The target is the HTH-type transcriptional regulator CymR from Planctomycetota.

Target sequence: MIYSNACAYAIRAMTRLAMLRPDGYVLLDELCEGSDLPRHFVAKIFQDLVRKGLLTSAKGRGGGFALARRPHEIRLLDIMEVVDGTRGLEKCVVGMAECNSEQPCPLHDKWAPIRDELNEFLEGTTLDQMSETLLRKLEMLGTPVPSLTRESKPFKRDENEAASSADTPSEPMH

Starting minibinder sequence: GKETSDALFQLDAFFDIFLIAGFKAGRFPDRDIKAFESFVEMMSAEHKNDPEVLAAAKTVLEQYHKIAKAENQ

Backbone model:
């Protein structure tokens, strides 16, 4: 496939996070409830996303994971680069490490033109567009749309100019 | 096991990606529909001995067709 399994999980989980709470913390249990997202696999992916600056985390009551940027500032390409690196767009649709004219998958020639166009389209797609689509999908399929009852800790991006140092203590959670 | 779980998740992830393409464009063009059909066919062939993956592939394809038909009307 164009994207690894890990990238596919990351896009799906990030989309759901943005749908549930774009400006606050969500627990993994809240994220995975009512979906087929495998909790411990998502936990591993989210550790990478925190390390690479697409997510942030907080311990304690009202904590969990939050988007480090606004959803409209996160492209699908940004997620793919964190999970699959700069060569993620070259990956085979069937999960081979690299699919090209030298190491083609069984469907390489049928998929290559479609992959290229899909990649161009997804490069222009942001996480807010993804979360709107997920919501619309759930509504059209009649799937219950979850809402969070637990309050989030206060979460604000770039709100405190008095603390000119942007250094944040390490969080040993994960 | 793990191969089954990964395949099921990938089916859903690509279902969502193709939905975004259609909703963003305001319609589901035939080329995109055939591309998703080809993806599902490939997943079914790759996992031909896994009935759980085959059932999920059928389900996401049916759901995709339903949504695409409704949006294109």
């Amino acid at each position: 496939m164009i994207y690894s399994n890990a990238c596919a999980y990351a896009i799906r989980a990030m989309t759901r996070l943005a749908m549930l709470r774009p400006d606050g913390y969500v627990l993994l249990d809240e994220l995975c409830e009512g979906s087929d997202l495998p909790r411990h696999f998502v936990a591993k992916i989210f550790q990478d996303l925190v390390r690479k600056g697409l997510l942030t985390s907080a311990k304690g009551r009202g904590g969990g994971f939050a988007l480090a940027r606004r959803p409209h500032e996160i492209r699908l390409l940004d997620i793919m680069e964190v999970v699959d690196g700069t060569r993620g767009l070259e990956k085979c649709v069937v999960g081979m490490a690299e699919c090209n004219s030298e190491q083609p998958c069984p469907l390489h020639d049928k998929w290559a033109p479609i992959r290229d166009e899909l990649n161009e389209f997804l490069e222009g797609t942001t996480l807010d567009q993804m979360s709107e689509t997920l919501l619309r999908k759930l509504e059209m399929l009649g799937t219950p749309v979850p809402s969070l009852t637990r309050e989030s800790k206060p979460f604000k991006r770039d709100e405190n100019e008095a603390a000119s140092s942007a250094d944040t203590p390490s969080e040993p959670m994960h | 096991g793990k191969e089954t779980s990964d395949a099921l998740f990938q089916l859903d992830a690509f279902f969502d990606i193709f939905l975004i393409a259609g909703f963003k464009a305001g319609r589901f063009p035939d080329r995109d529909i055939k591309a998703f059909e080809s993806f599902v066919e490939m997943m079914s062939a790759e996992h031909k001995n896994d009935p759980e993956v085959l059932a999920a592939a059928k389900t996401v394809l049916e759901q995709y067709h339903k949504i695409a038909k409704a949006e294109n009307q």

Every structure and effect on binding below is a computational prediction, not a measurement.

## Asp16→Gln + Ile20→Phe

The starting design is the first template, the running best against which a mutant is compared. In its helix 1, Asp16 forms a salt bridge with target Lys137, and Ile20 rests against target Met130 and Thr133. The double substitution is predicted to reduce affinity, and no reliable bound arrangement emerges. Losing the charge pair or adding a bulky ring could be responsible.

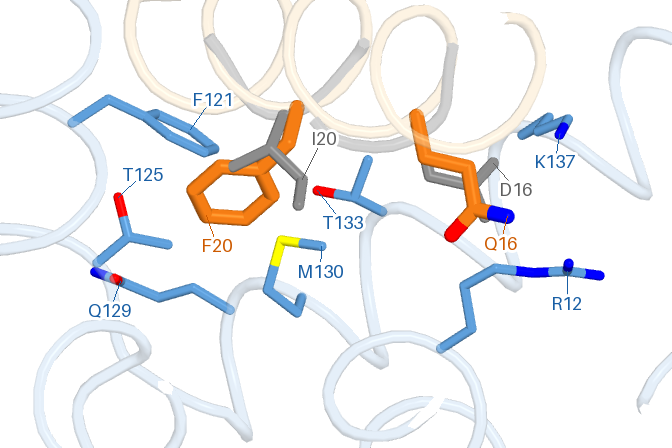
Asp16→Gln + Ile20→Phe, with old side chains gray, new ones orange, and target residues, including Met130, Thr133 and Lys137, blue. These views use one predicted model apiece and draw its polar contacts as dashes; the text follows the consensus of the predictions, so the two can differ.

## Ile20→Tyr

This mutant changes only binder Ile20, beside target Met130 and Thr133. Its affinity is estimated to be close to the template's. Tyrosine keeps both contacts, reaches target Phe121 and Thr125, and hydrogen-bonds to target Gln129. The cost of accommodating the ring may cancel these additions.

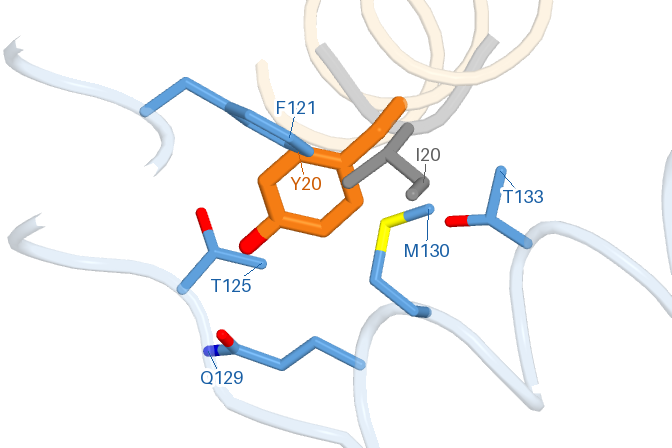
Ile20→Tyr beside target Phe121, Thr125, Gln129, Met130 and Thr133.

## Phe9→Trp

Binder Phe9, in helix 1, lies against target Ala8, Tyr9 and Arg12. The tryptophan variant is expected to bind about the same. It touches the same three residues, suggesting that a larger aromatic finds nothing more to use here.

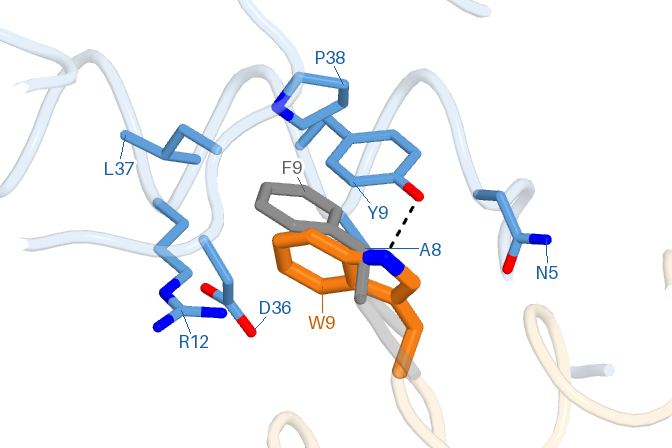
Phe9→Trp beside target Ala8, Tyr9 and Arg12.

## Ile17→Leu

Binder Ile17, in helix 1, contacts target Tyr3 and Leu118. With leucine in its place, predicted affinity holds. Both contacts persist, so this hydrophobic patch seems to accept either branching pattern.

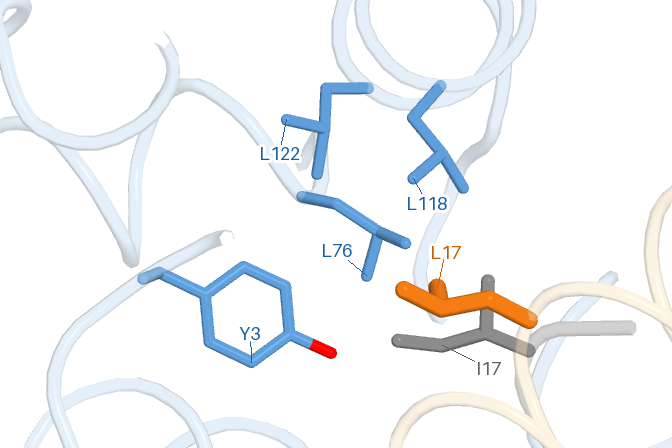
Ile17→Leu among target Tyr3, Leu76, Leu118 and Leu122.

## Lys24→Leu

Binder Lys24, in helix 1, leans on target Phe121 and hydrogen-bonds to the target's Thr125, Gln129 and Gly124 backbone. The model indicates that Lys24→Leu weakens the interface, and the binder can no longer be placed with confidence. Leucine lacks lysine's reach and amino group, so the loss of those hydrogen bonds is a plausible cause.

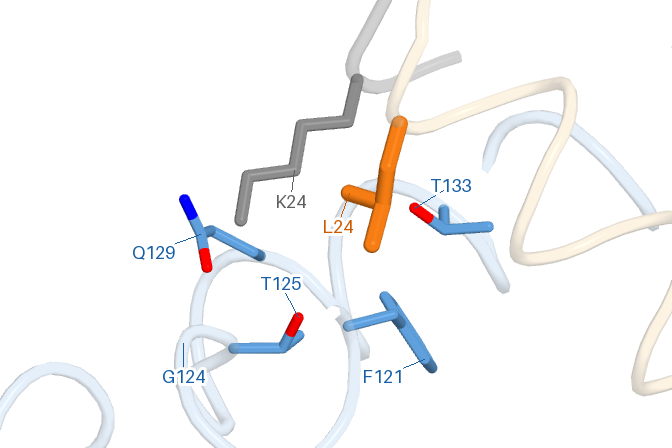
Lys24→Leu near target Phe121, Gly124, Thr125 and Gln129.

## Phe9→Ser

The template is still the starting design, whose Phe9 ring meets target Ala8, Tyr9 and Arg12. The serine substitution is predicted to enhance affinity greatly, and this mutant becomes the template.

Ser9 stays against target Tyr9 and hydrogen-bonds to target Arg12. Elsewhere, binder Asp6 gains a backbone hydrogen bond with target Tyr9, and binder Lys2 and Ile20 reach target Phe41 and Thr125, respectively. A small polar residue probably lets this end of helix 1 settle in a way neither aromatic allows.

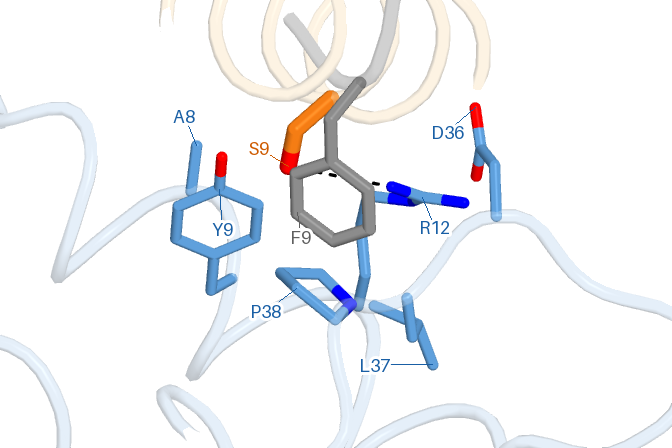
Phe9→Ser beside target Ala8, Tyr9 and Arg12.

## Ser5→Thr + Gln10→Ile

In helix 1, binder Ser5 makes a backbone hydrogen bond with target Tyr9, while binder Gln10 touches target Tyr3 and hydrogen-bonds to target Asn5. This variant's affinity is estimated to be far lower than the template's.

Thr5 rests on target Tyr9, Ile10 only grazes target Ala8, and the recently gained contacts of binder Lys2 and Asp6 disappear. Removing glutamine's amide is a likely cause, though two β-branched residues might also strain the helix. Neither substitution is tested alone.

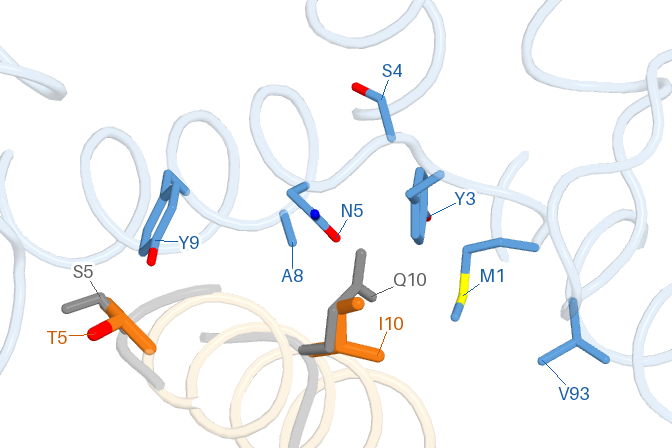
Ser5→Thr + Gln10→Ile near target Tyr3, Asn5, Ala8 and Tyr9.

## Ile20→Ala

Binder Ile20 now touches target Thr125, Met130 and Thr133. The alanine variant is expected to bind far better and becomes the template. Ala20 sits against target Phe121 and Thr133, and binder Ser5 gains a hydrogen bond to target Tyr9, although binder Ile67 loses target Lys137. A lone methyl group may let helix 1 seat more snugly than isoleucine or tyrosine permits.

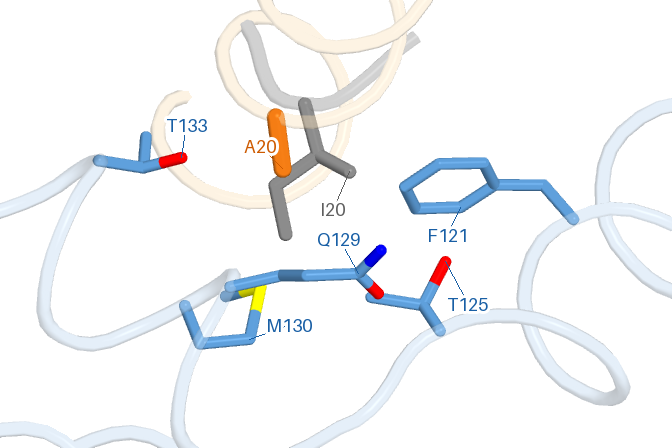
Ile20→Ala beside target Phe121, Thr125, Met130 and Thr133.

## Asp6→Glu

Binder Asp6, early in helix 1, hydrogen-bonds to target Asn5 and Tyr9. After the change to glutamate, computed affinity holds. Glu6 keeps only the Asn5 interaction, while binder Lys24 picks up target Gln129. The longer acid appears to be an adequate stand-in.

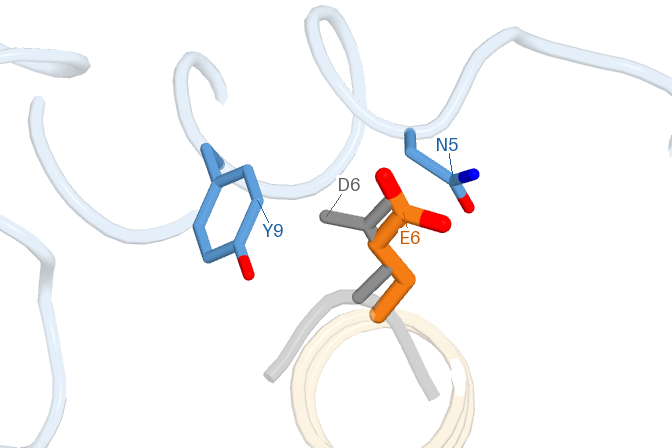
Asp6→Glu with target Asn5 and Tyr9.

## Arg31→Asn

Binder Arg31, in helix 2, forms a salt bridge with target Glu117. In the model, Arg31→Asn leaves the interface about as strong. Asn31 makes no lasting target contact, and binder Ser9 loses its packing against target Arg12. The salt bridge seems to contribute little, as is common when water competes for the charges.

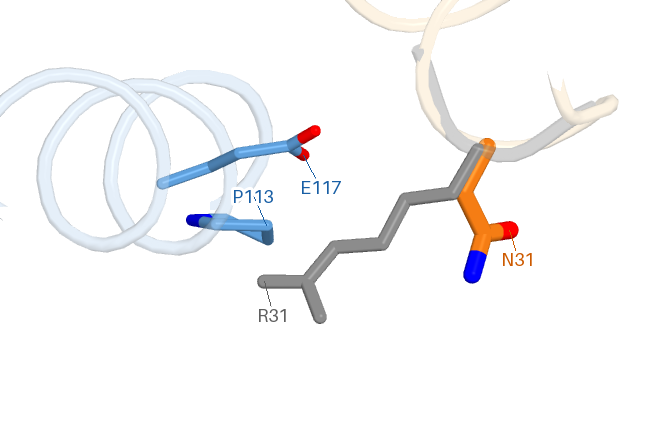
Arg31→Asn near target Pro113 and Glu117.

## Arg31→Ile

Here binder Arg31, the partner of target Glu117, gives way to a hydrophobic residue. The substitution is predicted to be neutral for affinity. Ile31 merely brushes target Ile114 and Glu117, again suggesting that little depends on this position.

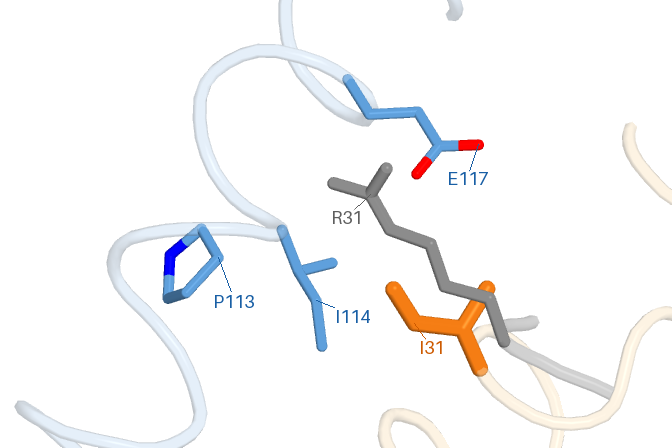
Arg31→Ile near target Pro113, Ile114 and Glu117.

## Ala21→Leu

Binder Ala21, in helix 1, faces target Phe121. The leucine variant's estimated affinity is close to the template's. Leu21 adds target Glu117, and contacts shift elsewhere: binder Lys24 gains target Phe121, for example, while binder Ile17 loses it. The extra bulk seems to redistribute packing without improving it.

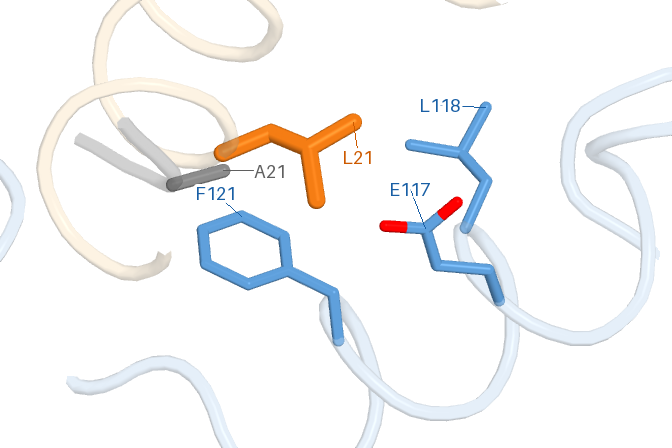
Ala21→Leu beside target Glu117, Leu118 and Phe121.

## Phe23→Leu

Binder Phe23, in helix 1, spans target Thr133, Arg136 and Met140. The leucine variant is expected to bind about as well. Of those partners, Leu23 retains only Arg136. New contacts, including binder Phe14 with target Ile114 and binder Phe18 with target Glu117, may compensate.

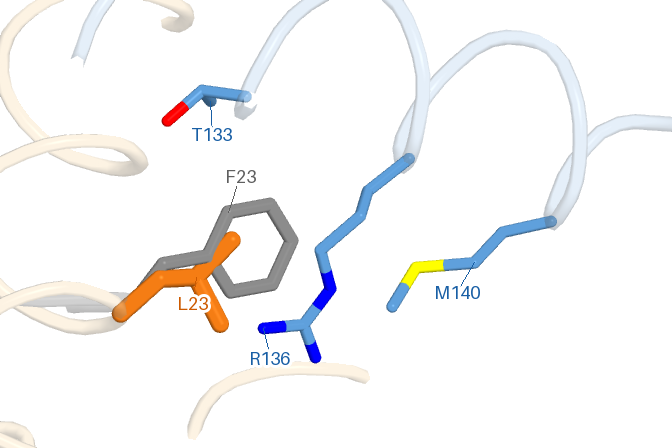
Phe23→Leu against target Thr133, Arg136 and Met140.

## Ser5→Arg + Ile17→Leu

Binder Ser5 hydrogen-bonds to target Tyr9, and binder Ile17 now nestles among target Tyr3, Phe121 and Leu122. With both substitutions, predicted affinity holds. Arg5 keeps only the backbone hydrogen bond, and Leu17 contacts target Leu122 and Met130. A backbone bond needs no particular side chain and leucine remains hydrophobic, which may explain the tolerance.

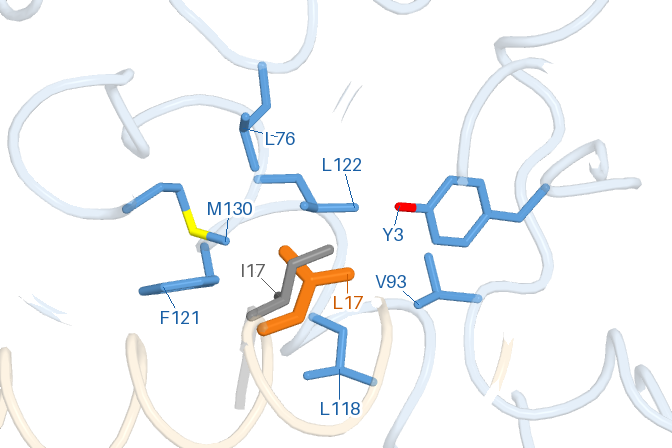
Ile17→Leu among target Tyr3, Phe121, Leu122 and Met130.

## Ala21→Ile

This mutant puts a β-branched side chain where binder Ala21 meets target Phe121. The modelled interface keeps about the same strength. Ile21 retains that contact, and binder Lys24 joins it on the ring. As with leucine, there appears to be room for bulk but no reward for it.

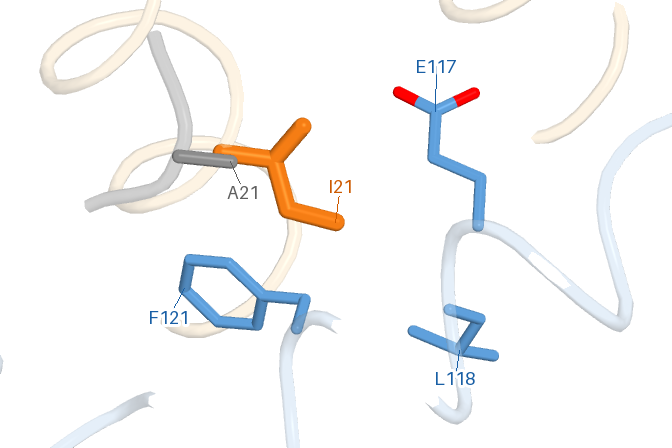
Ala21→Ile beside target Glu117, Leu118 and Phe121.

## Phe14→Trp + Ala35→Ile

Binder Phe14, in helix 1, touches target Met1, Tyr3, Trp111 and Leu118, while binder Ala35, in helix 2, touches target Ile114. Together the substitutions are predicted to enhance affinity, and both enter the template.

Trp14 fits against target Ile2, Tyr3, Leu118 and Leu122 and hydrogen-bonds to that tyrosine. Ile35 reaches target Glu117 and Phe121, and binder Arg31 moves its salt bridge from target Glu117 to Glu120. Fuller hydrophobic packing and the indole's ability to donate a hydrogen bond may both help, but neither substitution can be credited alone.

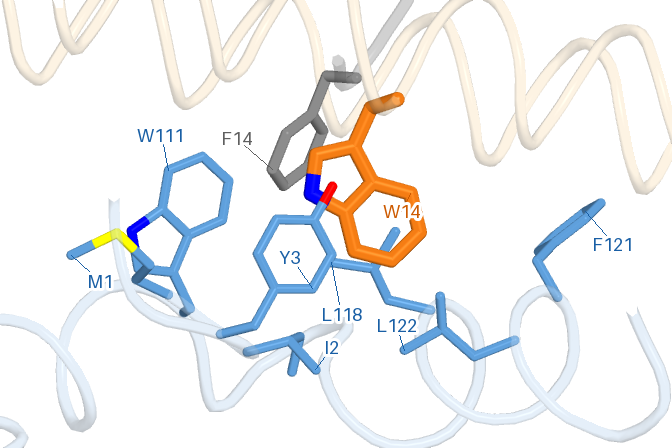
Phe14→Trp among target Met1, Ile2, Tyr3, Trp111, Leu118 and Leu122.

## Met42→Ile

Binder Met42, in helix 2, lies across target Lys110, Trp111 and Ile114. The isoleucine variant's affinity is estimated to be close to the template's, so methionine stays. Ile42 loses the lysine but keeps the two hydrophobic partners, which probably matter more.

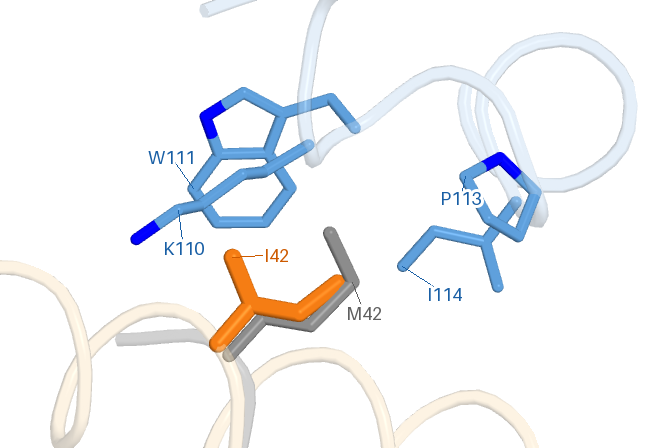
Met42→Ile against target Lys110, Trp111 and Ile114.

## Final design

The best design carries Phe9→Ser + Phe14→Trp + Ile20→Ala + Ala35→Ile. It is predicted to bind far better than the start, with a confidently modelled interface.

Final sequence: GKETSDALSQLDAWFDIFLAAGFKAGRFPDRDIKIFESFVEMMSAEHKNDPEVLAAAKTVLEQYHKIAKAENQ

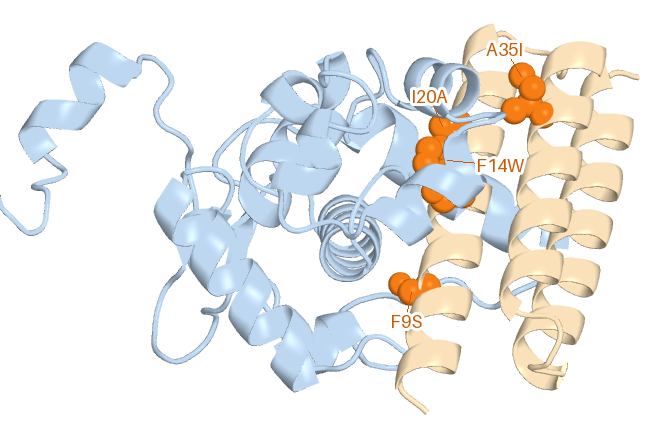
The final complex, with the target pale blue, the binder pale orange, and side chains that differ from the start as orange spheres.

## What this target wants from a binder

The predictions favor a helix 1 with small residues at two points: serine at binder position 9, facing target Tyr9 and Arg12, and alanine at 20, facing target Thr133. Hydrophobic side chains at binder positions 14, 17 and 18 cover the target's Tyr3, Leu118, Phe121 and Leu122. Binder Trp14 and Ile35 are favored as a pair, and helix 2 extends the nonpolar contact to target Trp111 and Ile114.

Polar contacts flank this core, with binder Asp6 and Gln10 bonding to target Asn5, and binder Asp16 pairing with target Lys137. Gln10 and Asp16 are best kept, although the evidence for each comes from a double mutant. Leucine in place of binder Lys24 is disfavored in the starting design, even though that lysine is not among the final contacts.

Binder positions 6, 17, 23 and 42 tolerate the conservative substitutions tried, position 21 accepts larger aliphatic residues, and position 31 can lose its charge, all without predicted gain. The predictions mainly advise against bulk at 9 and 20, and against trading hydrogen-bonding side chains at the flanks of helix 1 for nonpolar ones.